# Side-chain swaps in an antibody Fv against a DUF2171 domain

The surface covered by this antibody Fv lies on a small bacterial DUF2171 domain-containing protein. It takes in helical segments, parts of the strands and several loops, including both ends of the chain. Nothing here was measured: every structure and outcome is a prediction.

Target: MPDTSQIKEHMDVISSDKKTVGKVDHLEGADKIKLTKQSSPDGDHHHFIPVAWIDHVDQHVHLTKSGADITAHWEHEGRK

Starting Fv: VH: QVQLQQSGAELVKPGASVKLSCKASGYTFTRYSINWVRQRPEQGLEWIGWINTYSGATQYNEKFKGKATLTTDTSSSTAYMQLSRLTSEDSAVYFCARTGMLLGLDYWGQGTLVTVSA VL: DIVMTQSPATLSVTPGDRVSLSCRASQSVNYDVHWYQQKSHESPRLLIKYASYRVSGIPSRFSGSGSGSDFTLSINSVEPEDVGVYYCQNLSITQVTFGAGTKLELK

Structure prediction before any mutation:
Amino acid sequence: MPDTSQIKEHMDVISSDKKTVGKVDHLEGADKIKLTKQSSPDGDHHHFIPVAWIDHVDQHVHLTKSGADITAHWEHEGRK
Amino acid sequence: QVQLQQSGAELVKPGASVKLSCKASGYTFTRYSINWVRQRPEQGLEWIGWINTYSGATQYNEKFKGKATLTTDTSSSTAYMQLSRLTSEDSAVYFCARTGMLLGLDYWGQGTLVTVSA
Amino acid sequence: DIVMTQSPATLSVTPGDRVSLSCRASQSVNYDVHWYQQKSHESPRLLIKYASYRVSGIPSRFSGSGSGSDFTLSINSVEPEDVGVYYCQNLSITQVTFGAGTKLELK
């Protein structure tokens, strides 16, 4: 698994085609990044990014997948 | 434990429709998409389509557009596939499978045999 | 569309053999390749996800490697219970694509 020690709340998550996918809410377990609710199309639910999709981390979290791939396949928290 | 329990075998006549079910348990149903996969006798796996169990959005293999219709009932944690205008070429085992983390199909139902016979 | 090409189509082995099953994507798919085992009259079982992550409960003799367009499933010492068909699979935005499978059989 990629090193997640530099990931902090509110960091932008950037696709391989340089689109902002969302912002980090927090790490969930060892293997997922939970994105903020505001990062979702409905503004009311969290989505999750597998840590394995991380390419590198600087001021932002950069992913190996395009924005379209991410939003088509990202895990949803489910209905409340 | 995660389980996908599929409906029982179907024996139907050509031209009929059938609705197969896939009931999920052991996890939050709306968190993961459900795929449907066909396997004809002694053949490989053919992807039919997936449904996003939260939004209801679907994606179909072009080969199955007009043949298969995917739906869900979130209150019963059940995914459905309706197959219409059946022919003998539709005789197969039909699996449902969950898209898991890292996008592998991590849990599979036991399969439903559909036999189309005049 | 992405095509997943598996070779060989059939592999005849003796228990204890080290074997490698090949899967080639028609274009780069990074690490988005998954491997399944299907035994006779059973549902497929996920063995390896994301090219190299072995699923919990899968024996350590199974390993996956590769990236981009060339992927390998390895069994470092085949057991009799490993007989079956092995499929590789890619997921793209609009499709799930399976290879045609490699049948593993005993000599």

Binder residues carry H: for the heavy chain or L: for the light chain, and target residues have no prefix. Numbering runs sequentially along each chain. Each mutant was made from the best design so far and compared with it.

## Mutant 1 (L:I93→D)

L:I93, in CDR-L3, had no assignable contacts because the starting Fv could not be placed reliably on the target. Swapping it for aspartate brought a large predicted gain, and the mutant became the best design so far.

The backbone of L:D93 hydrogen-bonded to D69. That bond does not require aspartate, and the two negative charges sat close together, so the contacts leave the gain unexplained.

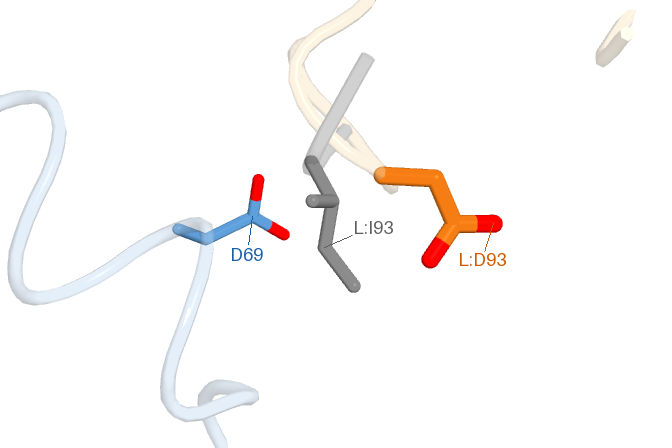
L:I93→D beside D69, with the old binder overlaid on the new pose; old side chains are gray, new ones orange and target residues blue. The close-ups each come from a single predicted structure, whose polar contacts are dashed; some don't hold up in repeat predictions, and the text doesn't count them.

## Mutant 2 (L:N30→H)

Histidine replaced L:N30, a CDR-L1 residue resting against T64. The mutant ranked worse and was dropped.

The ring still met T64, but the pose shifted. H:M101 picked up I49 and W53, while H:R31 lost its hydrogen bonds to the backbone of H76 and E77. Loosening that hold probably cost more than the new contacts returned.

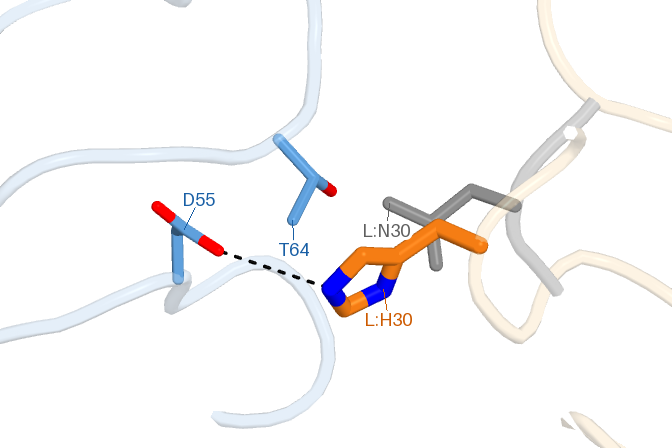
L:N30→H with D55 and T64.

## Mutant 3 (H:Y54→F, H:L103→V, L:N30→H, L:Y50→L)

H:Y54 in CDR-H2 hydrogen-bonded to D42 and lay against H76, while H:L103 in CDR-H3 touched W53, K65 and H73. L:N30 met T64. L:Y50 in CDR-L2 covered A52 and W53 and hydrogen-bonded to the A52 backbone.

The predicted loss was large, and no reliable pose remained. Both tyrosine swaps removed hydrogen-bonding hydroxyls, a plausible cost, though no single swap can be blamed.

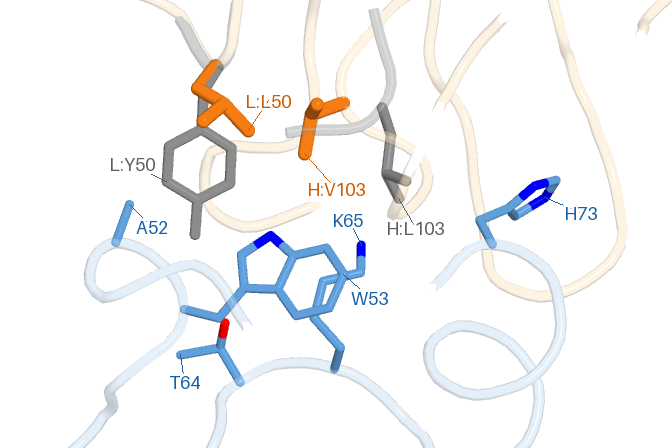
L:Y50→L and H:L103→V, overlaid on the earlier pose, with A52, W53, T64, K65 and H73.

## Mutant 4 (H:W50→Y, H:L103→Q, L:N30→S, L:T94→I)

H:W50 in CDR-H2 lay against A72 and H73, H:L103 against W53, K65 and H73, and L:N30 against T64. L:T94 in CDR-L3 touched A68, and its backbone hydrogen-bonded to D69.

This combination ranked far worse and could not be placed with confidence. A smaller ring and a polar replacement for leucine may together have weakened the packing around H73.

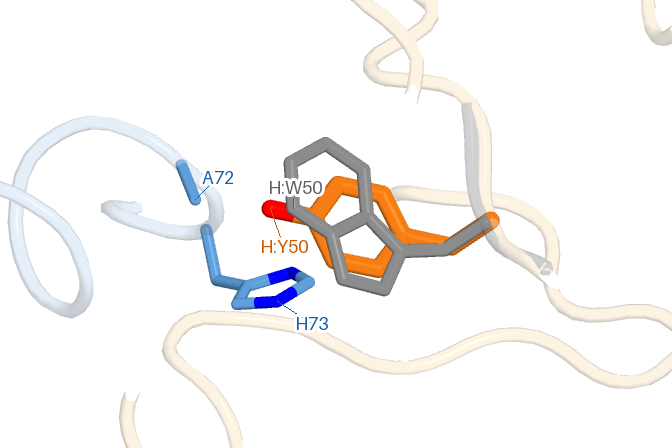
H:W50→Y, overlaid on the earlier pose, with A72 and H73.

## Mutant 5 (L:Y53→F)

This swap removed only the hydroxyl of L:Y53, a CDR-L2 residue leaning on M1. The modelled interface deteriorated, and the tyrosine was kept.

Phenylalanine still touched M1, but the pose moved. H:M101 gained I49, W74 and E75, while H:R31 and H:Y32 lost their packing on E75 and H:R31 lost its backbone bond to H76. As in mutant 2, the cost seemed to arise far from the swap.

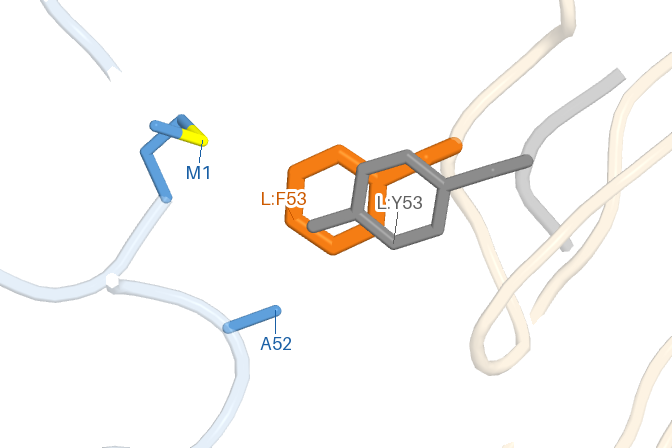
L:Y53→F with M1 and A52.

## Mutant 6 (H:R31→N, H:M101→P, L:D93→I)

H:R31 in CDR-H1 formed a salt bridge with E75, packed against E75 and E77, and hydrogen-bonded to the backbone of H76 and E77, although it sat near the like charge of K32. H:M101 in CDR-H3 touched D31, K32 and P50. L:D93 made its backbone bond to D69.

The mutant ranked far worse, with no dependable pose. Asparagine cannot form the salt bridge and proline restricts a loop, but restoring the starting isoleucine might alone have been enough.

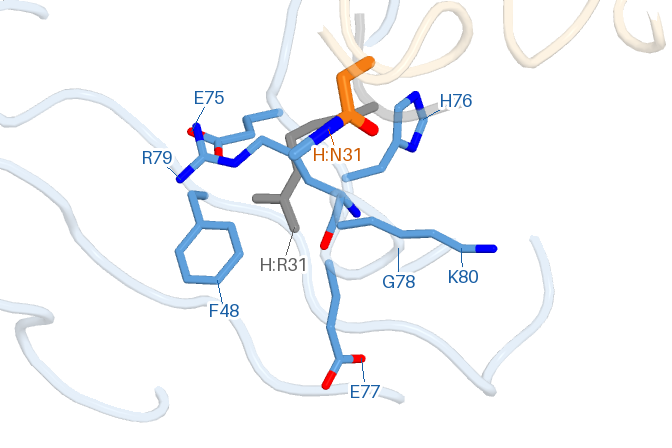
H:R31→N with F48 and the stretch from E75 to K80.

## Mutant 7 (H:R31→N, L:N30→Y, L:T94→Y)

H:R31 held the E75–E77 stretch, L:N30 touched T64, and L:T94 met A68 and D69. Swapping all three caused a large predicted loss and left the pose uncertain.

L:D93 was retained here, which strengthened the suspicion that the arginine mattered. However, the two bulky tyrosines could also have crowded the light-chain side.

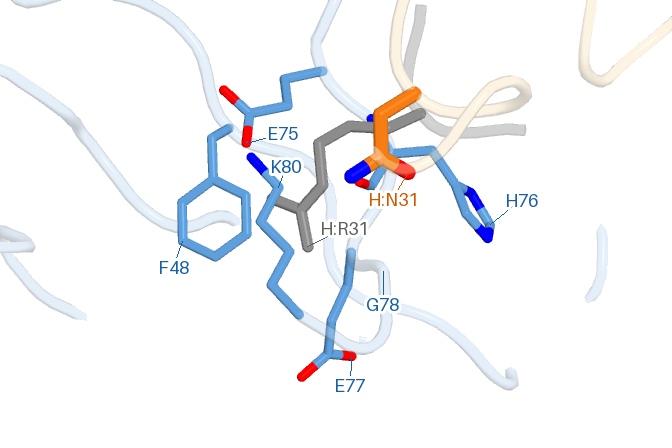
H:R31→N with F48, E75, H76, E77, G78 and K80.

## Mutant 8 (H:T30→D, H:Y54→R, L:Y50→Q, L:Y53→K)

H:T30 in CDR-H1 only grazed H76 and G78. H:Y54 contacted D42 and H76, L:Y50 contacted A52 and W53, and L:Y53 leaned on M1.

The modelled interface deteriorated sharply, to the point that no pose was trustworthy. Trading three flat rings for flexible polar chains probably removed too much packing surface.

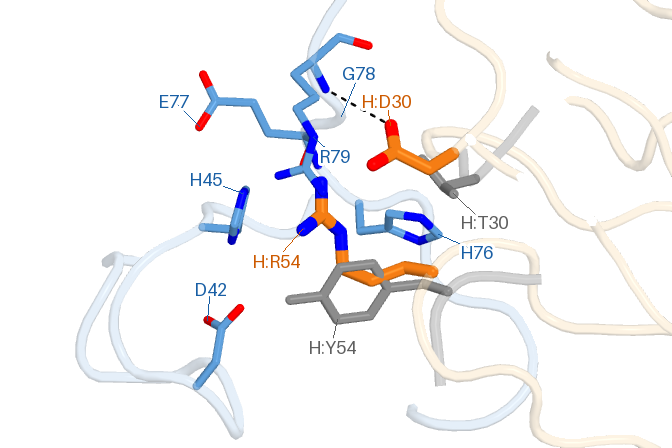
H:Y54→R and H:T30→D with D42, H45 and H76 through R79.

## Mutant 9 (L:T94→K)

Lysine replaced L:T94, which touched A68 and bonded through its backbone to D69. The result was a large predicted loss, with no reliable placement.

A positive charge near D69 might have seemed attractive, but it was not enough in this background. Without a pose, the cause remained unclear.

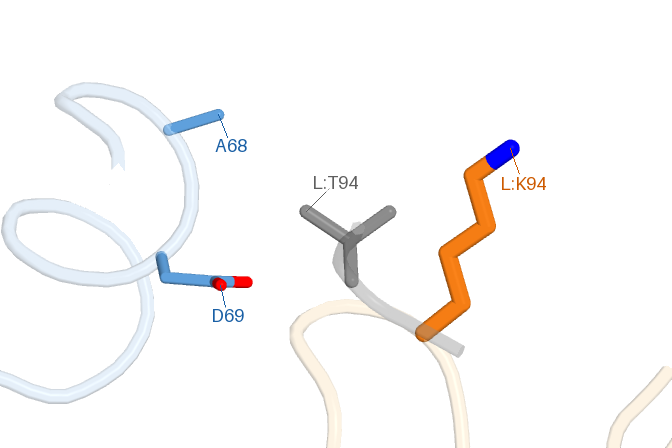
L:T94→K with A68 and D69.

## Mutant 10 (H:Y54→R, H:L102→D, L:Y53→I)

H:Y54 met D42 and H76, H:L102 in CDR-H3 rested on P50, and L:Y53 touched M1. Their joint replacement ranked far worse and gave no convincing pose.

Aspartate is a poor partner for a nonpolar proline ring, and two aromatic contacts were altered too. Any of these could have contributed.

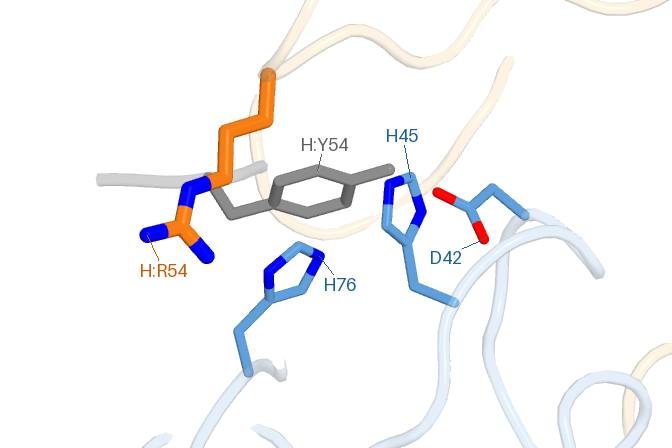
H:Y54→R with D42, H45 and H76.

## Mutant 11 (L:Y50→N)

L:Y50, which covered A52 and W53 and hydrogen-bonded to the A52 backbone, became asparagine. This one swap produced a large predicted loss, and the Fv no longer settled into a clear pose.

Asparagine can hydrogen-bond, but it probably lacked both the reach and the broad face of tyrosine.

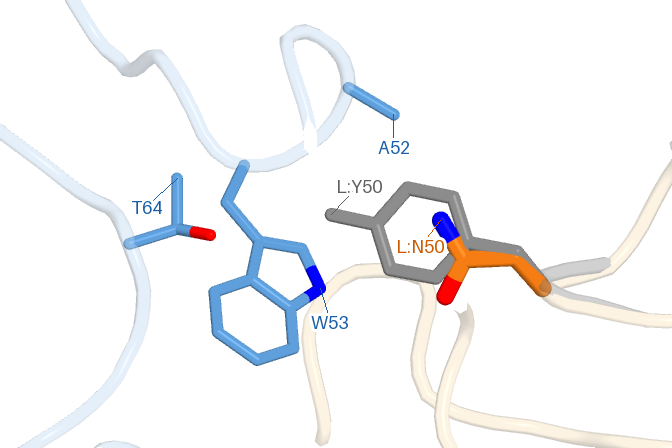
L:Y50→N, overlaid on the earlier pose, with A52, W53 and T64.

## Mutant 12 (H:Y32→L, L:L91→F, L:T94→K)

H:Y32 in CDR-H1 lay against E75, L:L91 in CDR-L3 touched H73, and L:T94 met A68 and D69. The modelled interface improved, and all three swaps were carried forward.

Each new residue kept its predecessor's partners, and L:K94 also reached A72. H:M101 added F48, I49 and E75. Meanwhile, H:S33 lost a hydrogen bond to H73, H:N52 lost one to the A72 backbone, and H:T99 left H73.

Since the lysine had been harmful alone, one or both companion swaps apparently changed the fit enough to accommodate or offset it.

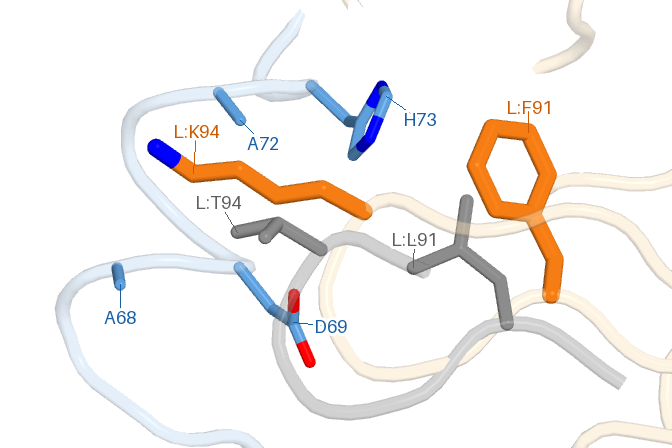
L:T94→K and L:L91→F with A68, D69, A72 and H73.

## Mutant 13 (L:S92→N)

L:S92 in CDR-L3 barely reached D69. With asparagine there, the mutant ranked about the same, so serine stayed.

L:N92 made a backbone hydrogen bond to H73, and L:D93 packed against A68 and D69. However, L:K94 lost A68 and its bond to D69, and L:D32 lost packing on K65. These changes seemed to cancel.

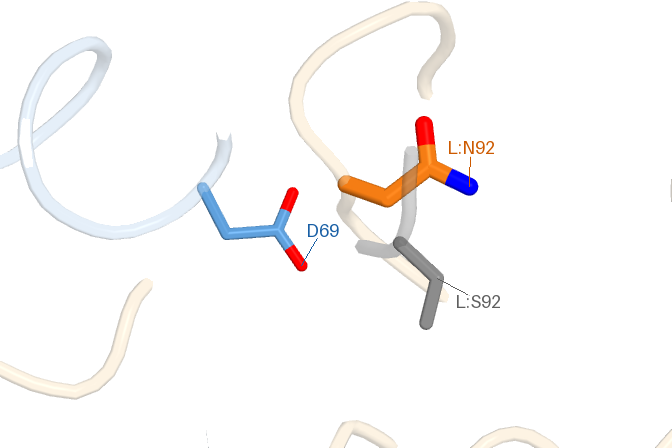
L:S92→N with D69.

## Mutant 14 (H:S33→N)

H:S33 in CDR-H1, by now only brushing H73, was swapped for asparagine. A predicted gain followed, making this the best design so far.

The longer side chain hydrogen-bonded to H73 and the A72 backbone, likely replacing the bonds lost in mutant 12. H:R31 also gained packing on H76, while L:D32 lost its packing on K65.

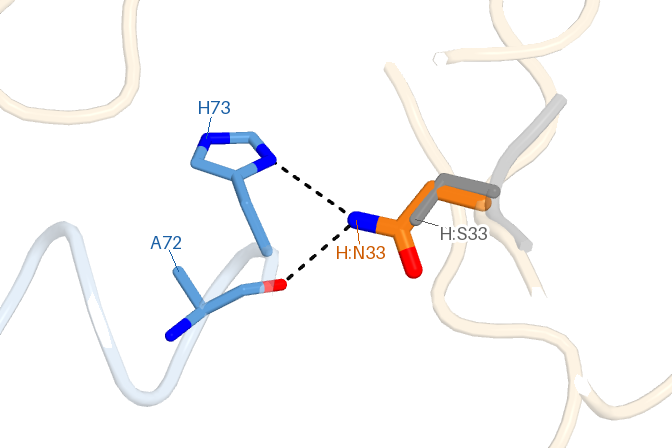
H:S33→N with A72 and H73.

## Mutant 15 (L:Y53→F)

In this background, L:Y53 made only a glancing contact with A52. The phenylalanine mutant ranked far worse and was set aside.

The new ring touched M1, and H:Y54 gained H45, so the contacts did not account for the loss. Still, removing this hydroxyl had now been unfavorable in two backgrounds.

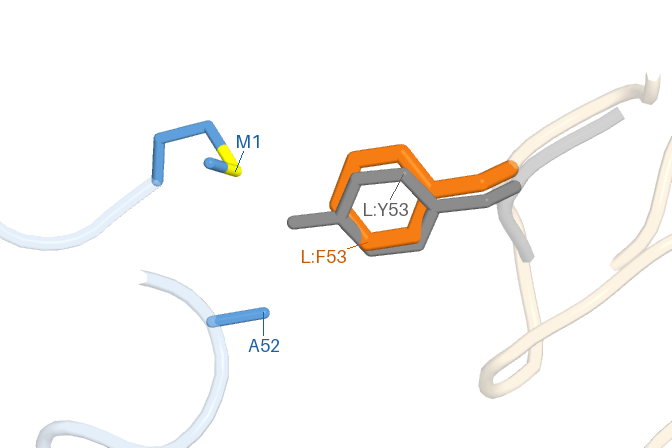
L:Y53→F with M1 and A52.

## Mutant 16 (H:M101→S, H:L103→G, L:N30→H, L:S92→R)

H:M101 packed against K32, F48, I49, P50 and E75, and H:L103 against W53 and H73. L:N30 and L:S92 only skimmed T64 and D69, respectively. The modelled interface improved greatly, and all four swaps were kept.

H:S101 barely met the target, H:G103 made no steady contact, and L:R92 only grazed D69. L:H30, unfavorable alone in mutant 2, rested on T64. H:L102 now packed against D31 and K32, and H:T30 moved its hydrogen bond from the R79 backbone to that of G78. The bonds from H:N33 to H73 and from H:Y54 to D42 were lost.

A slimmer CDR-H3 may have let the other loops seat better, but no swap could be credited individually.

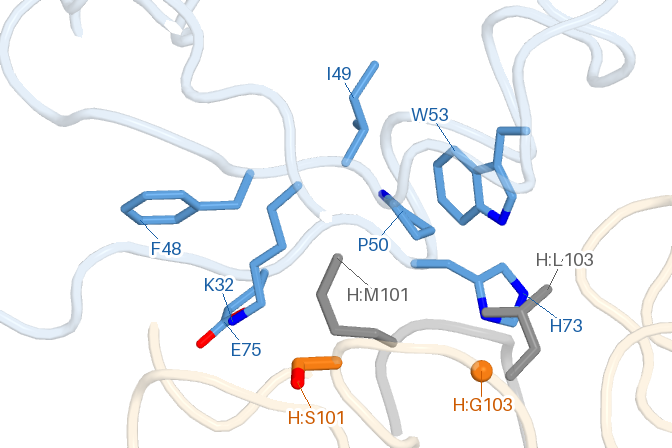
H:M101→S and H:L103→G with K32, F48, I49, P50, W53, H73 and E75.

## Mutant 17 (H:L102→F, L:D32→E, L:Y50→W, L:Y53→N)

H:L102 touched D31 and K32, and L:D32 in CDR-L1 formed a salt bridge with K65. L:Y50 covered A52 and W53 and hydrogen-bonded to W53. L:Y53 lay against M1 and bonded to its backbone. The mutant showed a large predicted loss and was not kept.

H:F102 met D31 and P50, and L:E32 preserved the salt bridge. L:W50 kept the packing without the hydrogen bond, while L:N53 made no lasting contact. H:T28 and H:T30 let go of G78, although H:T30 and H:Y54 reached R79 and H:Y54 regained D42. Losing both CDR-L2 tyrosines was a likely cause, though it was not isolated.

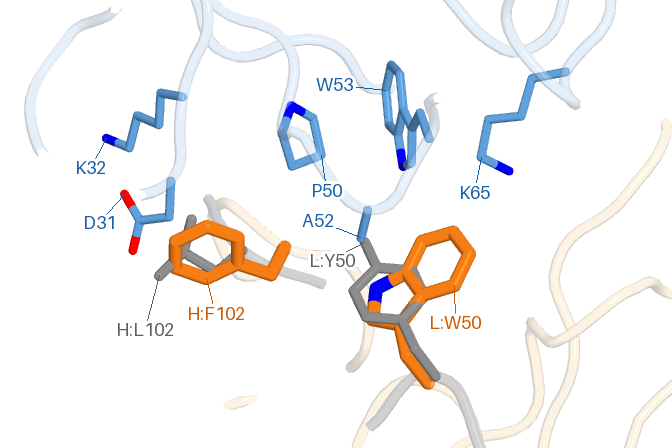
L:Y50→W and H:L102→F with D31, K32, P50, A52, W53 and K65.

## The resulting design

Mutant 16 was the best overall, ranking far better than the start and giving a confidently modelled interface. It carried H:Y32→L, H:S33→N, H:M101→S, H:L103→G, L:N30→H, L:L91→F, L:S92→R, L:I93→D and L:T94→K.

Final Fv: VH: QVQLQQSGAELVKPGASVKLSCKASGYTFTRLNINWVRQRPEQGLEWIGWINTYSGATQYNEKFKGKATLTTDTSSSTAYMQLSRLTSEDSAVYFCARTGSLGGLDYWGQGTLVTVSA VL: DIVMTQSPATLSVTPGDRVSLSCRASQSVHYDVHWYQQKSHESPRLLIKYASYRVSGIPSRFSGSGSGSDFTLSINSVEPEDVGVYYCQNFRDKQVTFGAGTKLELK

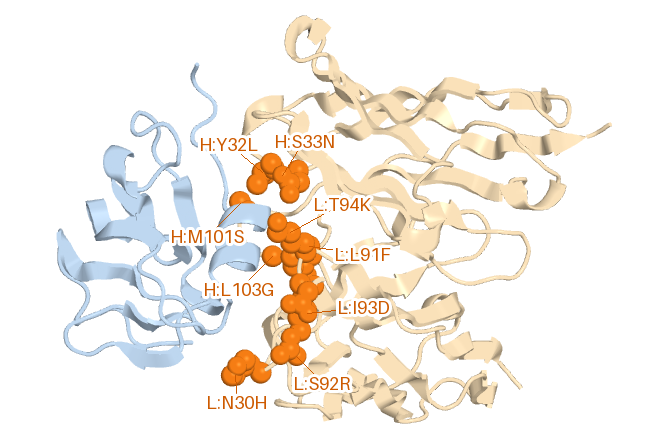
The whole final complex, with the target pale blue, the binder pale orange and side chains that differ from the start as orange spheres.

## What the target wants from a binder

At M1, A52 and W53, the predictions favored rings that also carry a hydroxyl. Every mutant that replaced L:Y50 or L:Y53 ranked worse, including single swaps at each. Nearby, L:Y31 bonded to the backbone of A52 and I54, and the acidic L:D32 paired with K65.

Along the target's tail, the models favored H:R31, pairing with E75 and bonding to the backbone of H76 and E77, although it was never swapped alone. H:L32, H:Y54, H:T28 and H:T30 supported it from E75 to G78.

The helix from A68 to H73 was best served by aromatic packing from H:W50 and L:F91, an amide at H:N33, and backbone bonds to D69 from L:D93 and L:K94. The aspartate was favored despite the neighboring like charge, and the lysine only alongside other swaps. In CDR-H3, the best design placed H:L102 on D31 and K32, between two small residues.

The predictions argued against removing the CDR-L2 tyrosines or loosening the hold on the tail. They also cautioned against judging a swap by added contacts or complementary charge alone, or assuming that its effect will hold in a new background.